Side-chain changes in a minibinder against an ADF-H domain-containing protein

Target, an ADF-H domain-containing protein: MANAASGMAVHDDCKLKFLELKTKRTYRYIVYKIEEKQKQVTVEKLGEPGQSYEDFTACLPADECRYAVYDFEFLTEGNVPKSRIFFIAWSPDTSKVRSKMIYASSKDKFRRELDGIQIELQATDPSEMDLDVFKSRAK

Starting binder: QREELKRQNKELEKQINALHKEHFALFMKIDENTPFFKYIERRYEEVVMYEKQAEKFADSEDVNDLKIKKSLLLKIKKILQENISAIKAYQ

Predicted complex (target, then binder):
């Protein structure tokens, strides 16, 4: 039992900050990081509502995995404002295989803690997360 | 039938999520200074490759795309299962 990994724990802030994003729109995005020594997922960065999509993508390291959520606002074809909460599994090609395994194995449990995720993206480079991808997936 | 393929792919995805958890739990026990460790890592790189390919079809409802996605998910499942079995036998 002790030697069978059950996945990473979820620090309380992960769910609390997500709830603030979902219910109060306090953040445009949240970046999460797995801290292997503590065996837990933690909040790494909170994006202010005025920050841009480009500010968000700049927070994702080129060679390290992360999870993130992004509150994407758009207009429907009828010009009705809507938002969709995206969950992003960022796993760049240049990240270590061990890191890819850790994030893949922890993803399902972590995502379930974030009630209200509407769309999931798996991305390995920035082109898989450009605005056209978000717009296409949100519809 | 499109709806049956969609159901099968969702079921495969659930199974693969469970396999990722078991795979990592076993992987943590392997001595990193062995050829066996490197073998498991190389096989997992194939999983990553197939998952990247499968993501191209994440939202497609085209029957041919669903069949291609299913084929990729089956390859991912097979590799994870083979790695898990190999690790258990190694120990």
């Amino acid at each position: 039992m002790a030697n069978a990994a059950s996945g990473m724990a979820v620090h309380d802030d992960c769910k609390l900050k997500f709830l603030e994003l979902k219910t109060k729109r306090t953040y445009r995005y949240i970046v999460y990081k797995i801290e292997e020594k503590q065996k837990q997922v933690t909040v790494e960065k909170l994006g202010e509502p005025g920050q841009s999509y480009e500010d968000f993508t700049a927070c994702l390291p080129a060679d390290e995995c992360r999870y993130a959520v992004y509150d994407f606002e758009f207009l429907t074809e009828g010009n009705v404002p809507k938002s969709r909460i995206f969950f992003i599994a960022w796993s760049p090609d240049t990240s270590k295989v061990r890191s890819k395994m850790i994030y893949a194995s922890s993803k399902d449990k972590f995502r379930r803690e974030l009630d209200g995720i509407q769309i999931e993206l798996q991305a390995t480079d920035p082109s898989e997360m450009d605005l056209d991808v978000f717009k296409s997936r949100a519809k | 039938q499109r709806e049956e393929l969609k159901r099968q792919n969702k079921e495969l995805e659930k199974q693969i999520n469970a396999l990722h958890k078991e795979h990592f739990a076993l992987f943590m026990k392997i001595d990193e200074n062995t050829p066996f460790f490197k073998y498991i890592e190389r096989r997992y790189e194939e999983v990553v490759m197939y998952e990247k390919q499968a993501e191209k079809f994440a939202d497609s409802e085209d029957v041919n795309d669903l069949k291609i996605k299913k084929s990729l998910l089956l390859k991912i499942k097979k590799i994870l299962q083979e790695n898990i079995s190999a690790i258990k036998a190694y120990q």

All structures and binding outcomes here are computed predictions, not experimental measurements.

Trial 1. Problem: With the starting binder as the baseline, what is the predicted binding outcome of Y44G? Solution: A large reduction. Tyr44, on the binder's second helix, rests against target Val97, Lys100 and Met101. With glycine there, the binder cannot be placed reliably on the target. Glycine removes the ring that covers these side chains and tends to loosen a helix, and either effect could contribute.

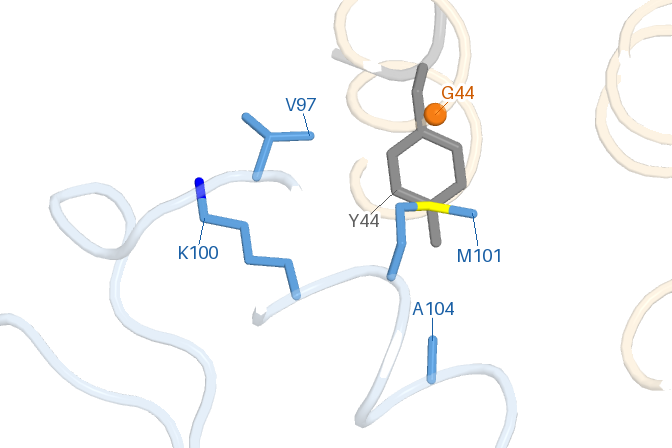
Y44G is shown near target Val97, Lys100, Met101 and Ala104, with the old side chain gray, the new residue orange and the target residues blue. In every panel, a dashed line is a polar contact in that particular model; a bond that most other predictions lack is treated as absent in the text.

Trial 2. Problem: Does K29E leave the binder's predicted affinity intact? Solution: No, it drops. Lys29, on the binder's first helix, has no consistent partner on the target, and the glutamate variant has no dependable bound structure. The contacts do not explain this loss.

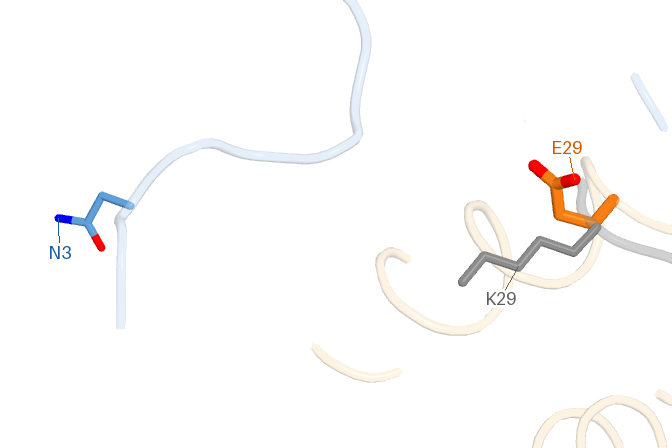
K29E is shown with target Asn3.

Trial 3. Problem: State whether V48K together with D59N is favourable or unfavourable for predicted binding. Solution: Strongly unfavourable. Val48 on the binder's second helix touches target Lys100, while the binder's loop residue Asp59 forms a salt bridge with target Arg137. The variant's placement is uncertain. A new lysine could repel Lys100, and neutral asparagine cannot keep the salt bridge, but the two effects cannot be separated here.

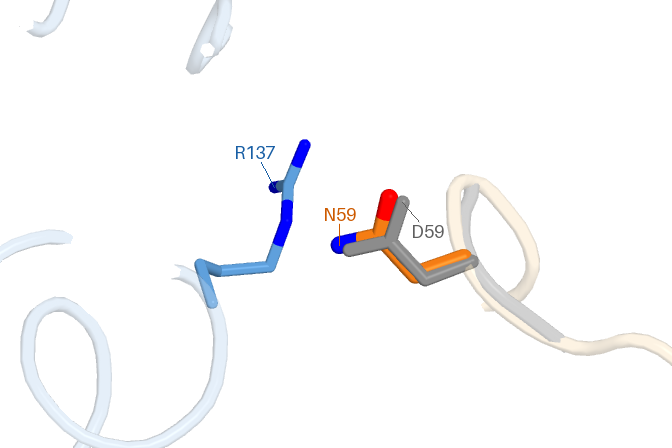
D59N is shown near target Arg137, with the variant laid onto the baseline's pose.

Trial 4. Problem: Is the H20W variant expected to bind the target worse? Solution: Yes, worse. His20 on the binder's first helix sits against target Ala104, and no clear binding arrangement emerges with tryptophan. Alanine lets a neighbouring helix approach closely, so this spot may suit a compact, polar ring better than a broad, mostly nonpolar one.

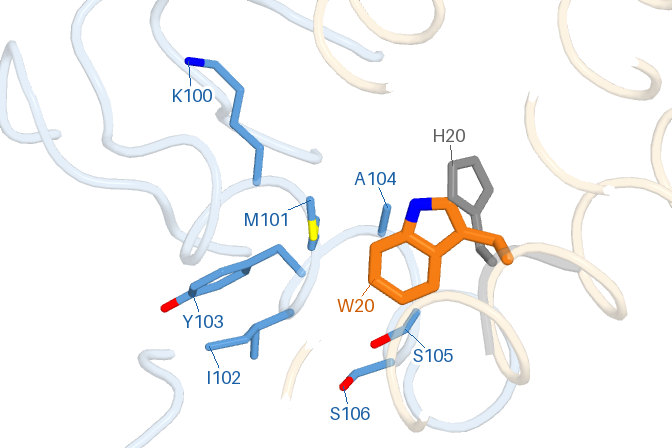
H20W is overlaid on the baseline's pose beside the target stretch from Lys100 to Ser106.

Trial 5. Problem: Does N17L reduce the binder's predicted affinity for the target? Solution: Yes, it seems to decrease sharply. Asn17 on the binder's first helix lies against target Asp108, whereas the leucine variant finds no convincing fit. Leucine is only modestly larger but has no polar group, which probably makes it a poor neighbour for a charged carboxylate.

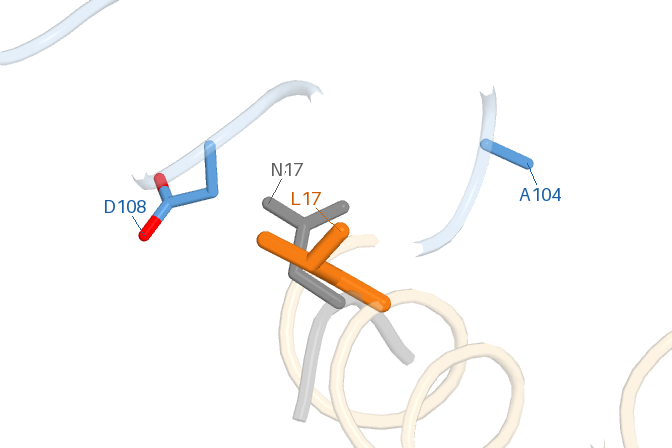
N17L is shown with target Ala104 and Asp108.

Trial 6. Problem: What is the computed binding outcome of H20F? Solution: A large reduction. The change replaces the binder histidine that meets target Ala104 and leaves the bound position in doubt. Phenylalanine is smaller than tryptophan yet does more harm, so bulk alone is an unlikely explanation. Histidine's polarity or particular shape may matter too.

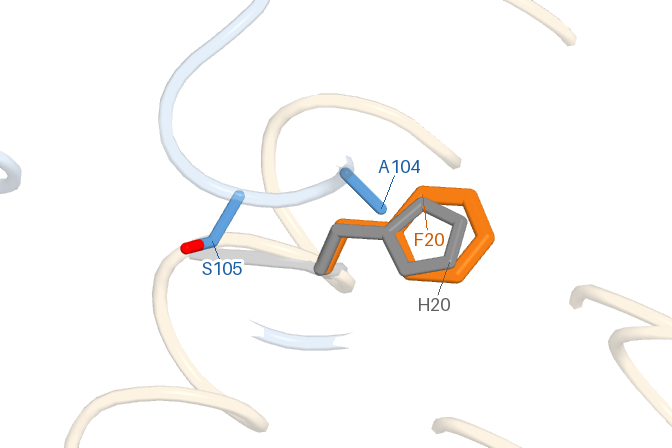
H20F is laid onto the baseline's pose next to target Ala104 and Ser105.

Trial 7. Problem: Does D59E leave the binder's modelled affinity intact? Solution: Yes, it is about the same. In the binder's loop, glutamate touches target Arg137 and forms a salt bridge with it, just as aspartate does. The pairing apparently tolerates a longer side chain of the same charge. With no clear gain, the baseline keeps Asp59.

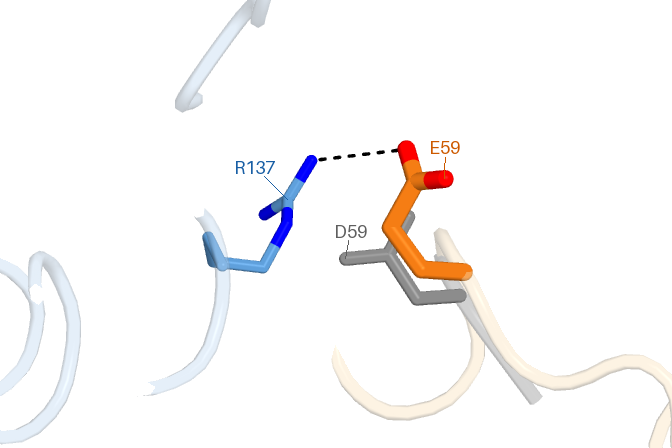
D59E is shown with target Arg137.

Trial 8. Problem: State whether F24R together with A25F is favourable or unfavourable for predicted binding. Solution: Very unfavourable. On the binder's first helix, Phe24 nestles against target Met101, Ile102 and Ser105, while Ala25 makes no lasting contact. The variant's contacts are too uncertain to read. Putting a charge on a largely hydrophobic patch is a plausible cost, although the added bulk at position 25 may share the blame.

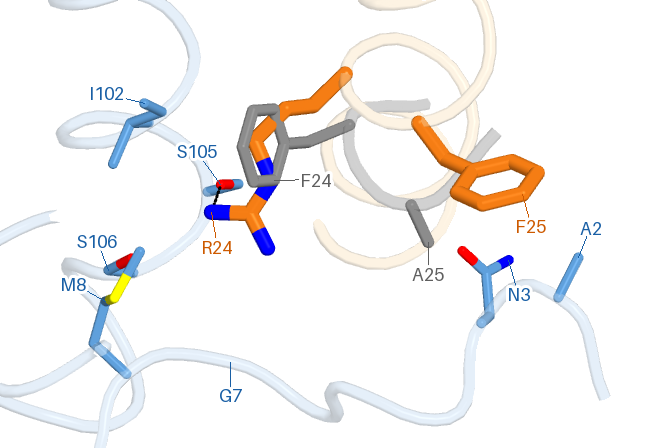
F24R and A25F are shown with target residues including Met8, Ile102, Ser105 and Ser106.

Trial 9. Problem: Is the variant with K21R and H23L expected to bind the target worse? Solution: Yes, worse. Both sites lie on the binder's first helix, where Lys21 meets target Ser105 and His23 meets target Met101. The variant yields no trustworthy complex. Arginine preserves a positive charge and leucine removes a polar ring, but this trial alone cannot assign the loss to either. The starting binder remains the baseline.

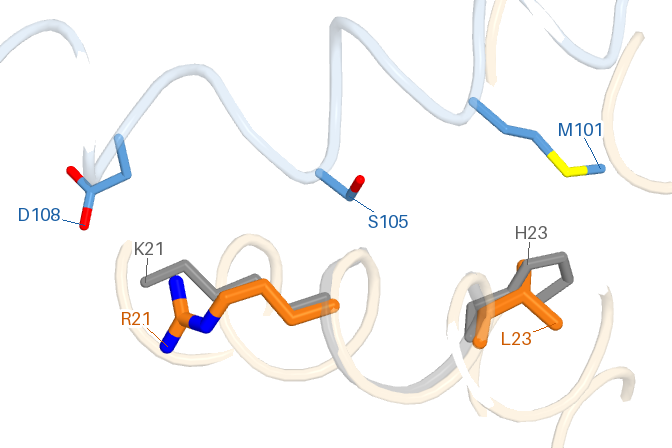
K21R and H23L are shown with target Met101, Ser105 and Asp108.

Trial 10. Problem: Does F27Y reduce the binder's predicted affinity for the target? Solution: No, it seems to increase greatly. Phe27 on the binder's first helix contacts target Met101. Tyrosine keeps that contact and also reaches target Arg98. Its hydroxyl probably gives the ring a polar edge suited to arginine while preserving the aromatic face for methionine. F27Y joins the baseline.

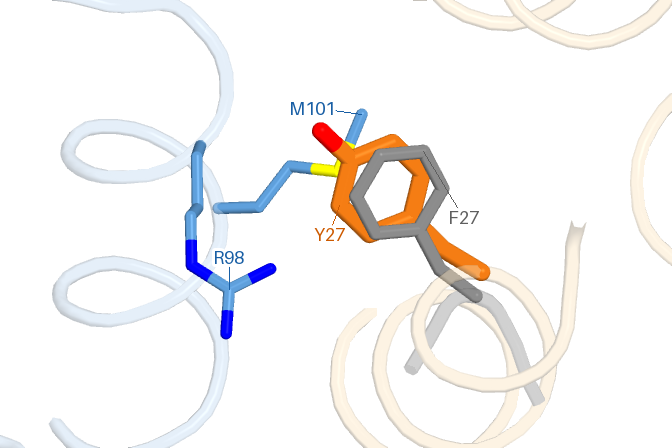
F27Y is shown with target Arg98 and Met101.

Trial 11. Problem: What is the predicted binding outcome of Y44F? Solution: A large reduction. In this baseline, binder Tyr44 touches target Val97 and Met101. Phenylalanine touches both and adds target Lys100, but binder Val48 loses its own contact with that lysine. The hydroxyl may help seat the second helix, although these small shifts do not fully explain so large a loss. Tyr44 stays.

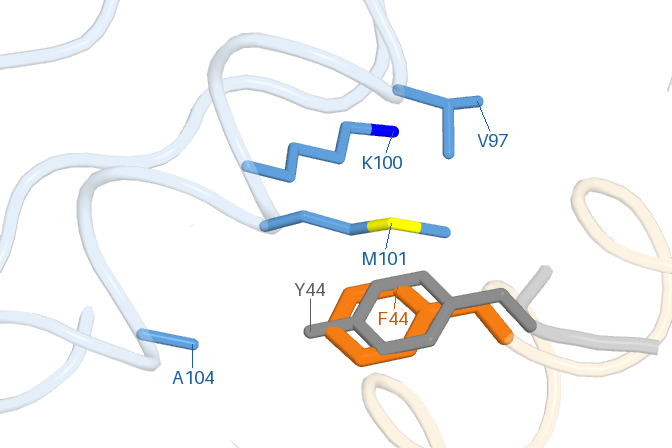
Y44F is shown with target Val97, Lys100, Met101 and Ala104.

Trial 12. Problem: Does K21R alone leave the binder's computed affinity intact? Solution: No, it actually increases. Like lysine, binder Arg21 lies against target Ser105, and it adds a salt bridge to target Asp108. Its longer reach and broad charged tip probably make that pairing easier. This points to H23L as the likelier cause of the loss in trial 9, though the baseline there differs. K21R is carried forward.

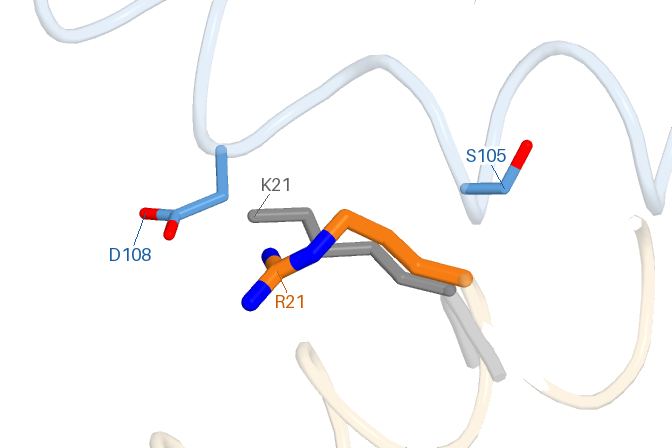
K21R is shown with target Ser105 and Asp108.

Trial 13. Problem: State whether H20Y is favourable or unfavourable for predicted binding. Solution: Strongly unfavourable. Binder His20 still rests on target Ala104 in the baseline, and the tyrosine variant has no well-defined place on the target. All three larger aromatic residues have now lost ground here, suggesting that even a ring bearing a hydroxyl cannot match histidine's combination of shape and polarity.

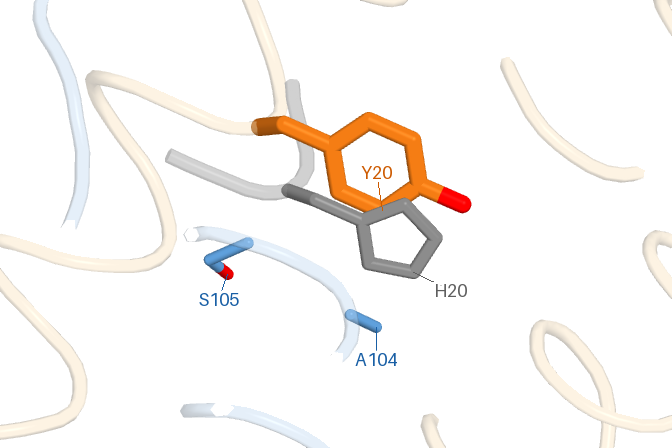
H20Y is shown with target Ala104 and Ser105.

Trial 14. Problem: Is the K29S variant expected to bind the target worse? Solution: No, about equally. Neither lysine nor serine at binder position 29 keeps a contact with the target. The positive charge thus looks dispensable, and the loss with K29E may stem from introducing glutamate. The baseline retains Lys29.

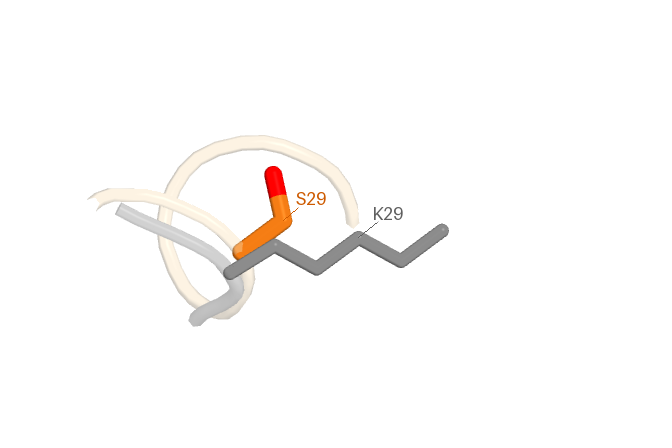
K29S is shown with no target residue near enough to be drawn.

Trial 15. Problem: Do H20F and Y27Q together reduce the binder's predicted affinity? Solution: Yes, it seems to fall steeply. In the baseline, binder His20 meets target Ala104, and binder Tyr27 spans target Arg98 and Met101. The variant cannot be positioned with confidence. Losing the ring at position 27 may hurt, but H20F is already very damaging alone in trial 6, so glutamine's share is unknown.

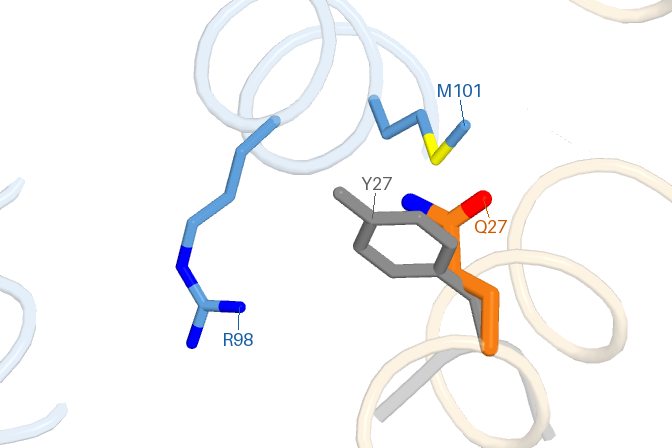
Y27Q is shown near target Arg98 and Met101, with the variant superimposed on the baseline's pose.

Trial 16. Problem: What is the modelled binding outcome of R21E with Y44F? Solution: A large reduction. Binder Arg21 touches target Ser105 and pairs with target Asp108, while binder Tyr44 covers target Val97 and Met101. No reliable arrangement emerges for the variant. Glutamate would probably repel Asp108, but Y44F is costly by itself, so the effect of reversing the charge is not isolated. Neither change is kept.

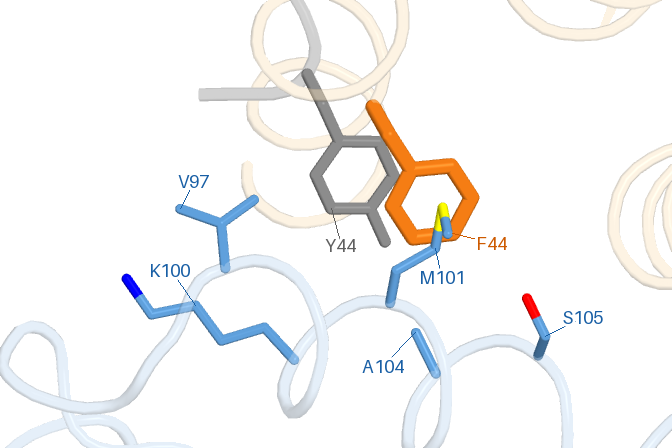
Y44F is shown with target Val97, Lys100, Met101, Ala104 and Ser105.

Trial 17. Problem: Do M28E and E45L together leave the binder's predicted affinity intact? Solution: No, it actually increases. Met28 on the binder's first helix only grazes target Arg98, whereas glutamate forms a salt bridge with it. On the binder's second helix, Leu45 keeps the contact that Glu45 makes with target Val97, now matching one hydrophobic side chain with another. Either change or both could supply the gain, and both enter the baseline.

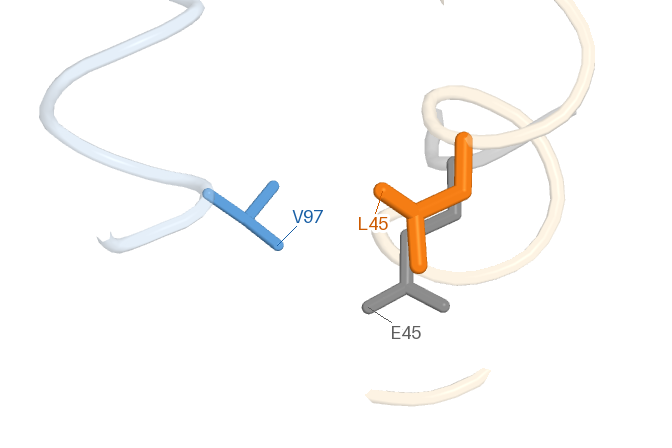
E45L is shown with target Val97.

Trial 18. Problem: State whether L45Y is favourable or unfavourable for predicted binding. Solution: Unfavourable. Binder Leu45 leans on target Val97, but tyrosine holds no consistent contact with the target. Its long, rigid ring may be unable to settle against the valine as leucine and glutamate do. Leu45 stays.

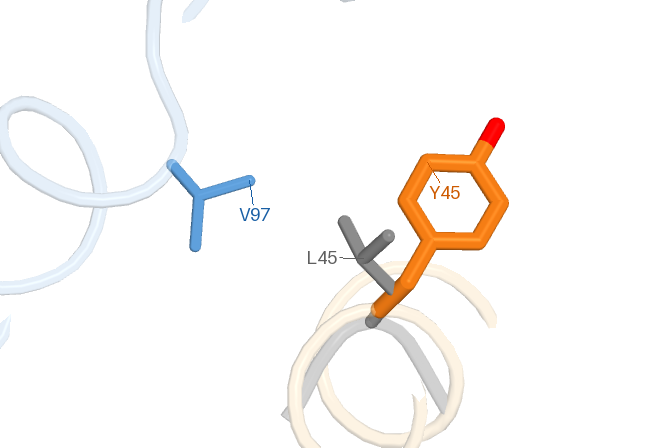
L45Y is shown with target Val97.

The best design overall comes from trial 17 and carries K21R, F27Y, M28E and E45L. It is predicted to bind far better than the starting binder, and its interface is modelled with confidence.

Final binder: QREELKRQNKELEKQINALHREHFALYEKIDENTPFFKYIERRYLEVVMYEKQAEKFADSEDVNDLKIKKSLLLKIKKILQENISAIKAYQ

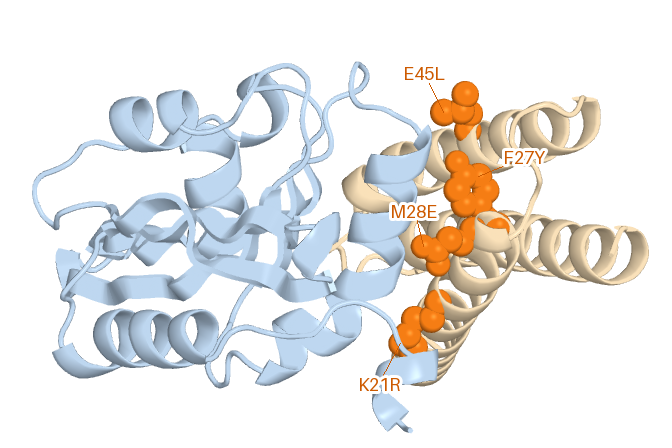
The whole final complex is shown with the target pale blue, the binder pale orange and the side chains that differ from the start as orange spheres.

The predictions favour a binder that covers the target's helical surface around Met101 with rings and meets the nearby charges with opposite ones. Binder His23, Phe24, Tyr27 and Tyr44 all contact that methionine. Tyrosine is strongly preferred to phenylalanine at both 27 and 44, while the case for His23 and Phe24 rests on their contacts and on paired changes. Farther along, the predictions favour compact, polar side chains on the binder: His20 against target Ala104 and Ser105, and Asn17 against target Asp108.

Around this centre, they favour binder Arg21 for its salt bridge with target Asp108. They also favour, as a pair, binder Glu28 facing target Arg98 and binder Leu45 facing target Val97. Either aspartate or glutamate at binder position 59 serves target Arg137, and binder Val48 retains its contact with target Lys100. Binder Glu41 touches target Val97, Lys52 engages target Asp93 and Thr124, and Glu55 engages target Gln122 and Arg137, though no trial tests these three.

On the binder, the predictions argue against larger aromatics at 20, leucine at 17, glycine or phenylalanine at 44, tyrosine at 45 and glutamate at 29. Less certainly, because the changes come in pairs, they also discourage a positive charge at 24 or 48, a negative charge at 21, leucine at 23, glutamine at 27 and loss of the acid at 59.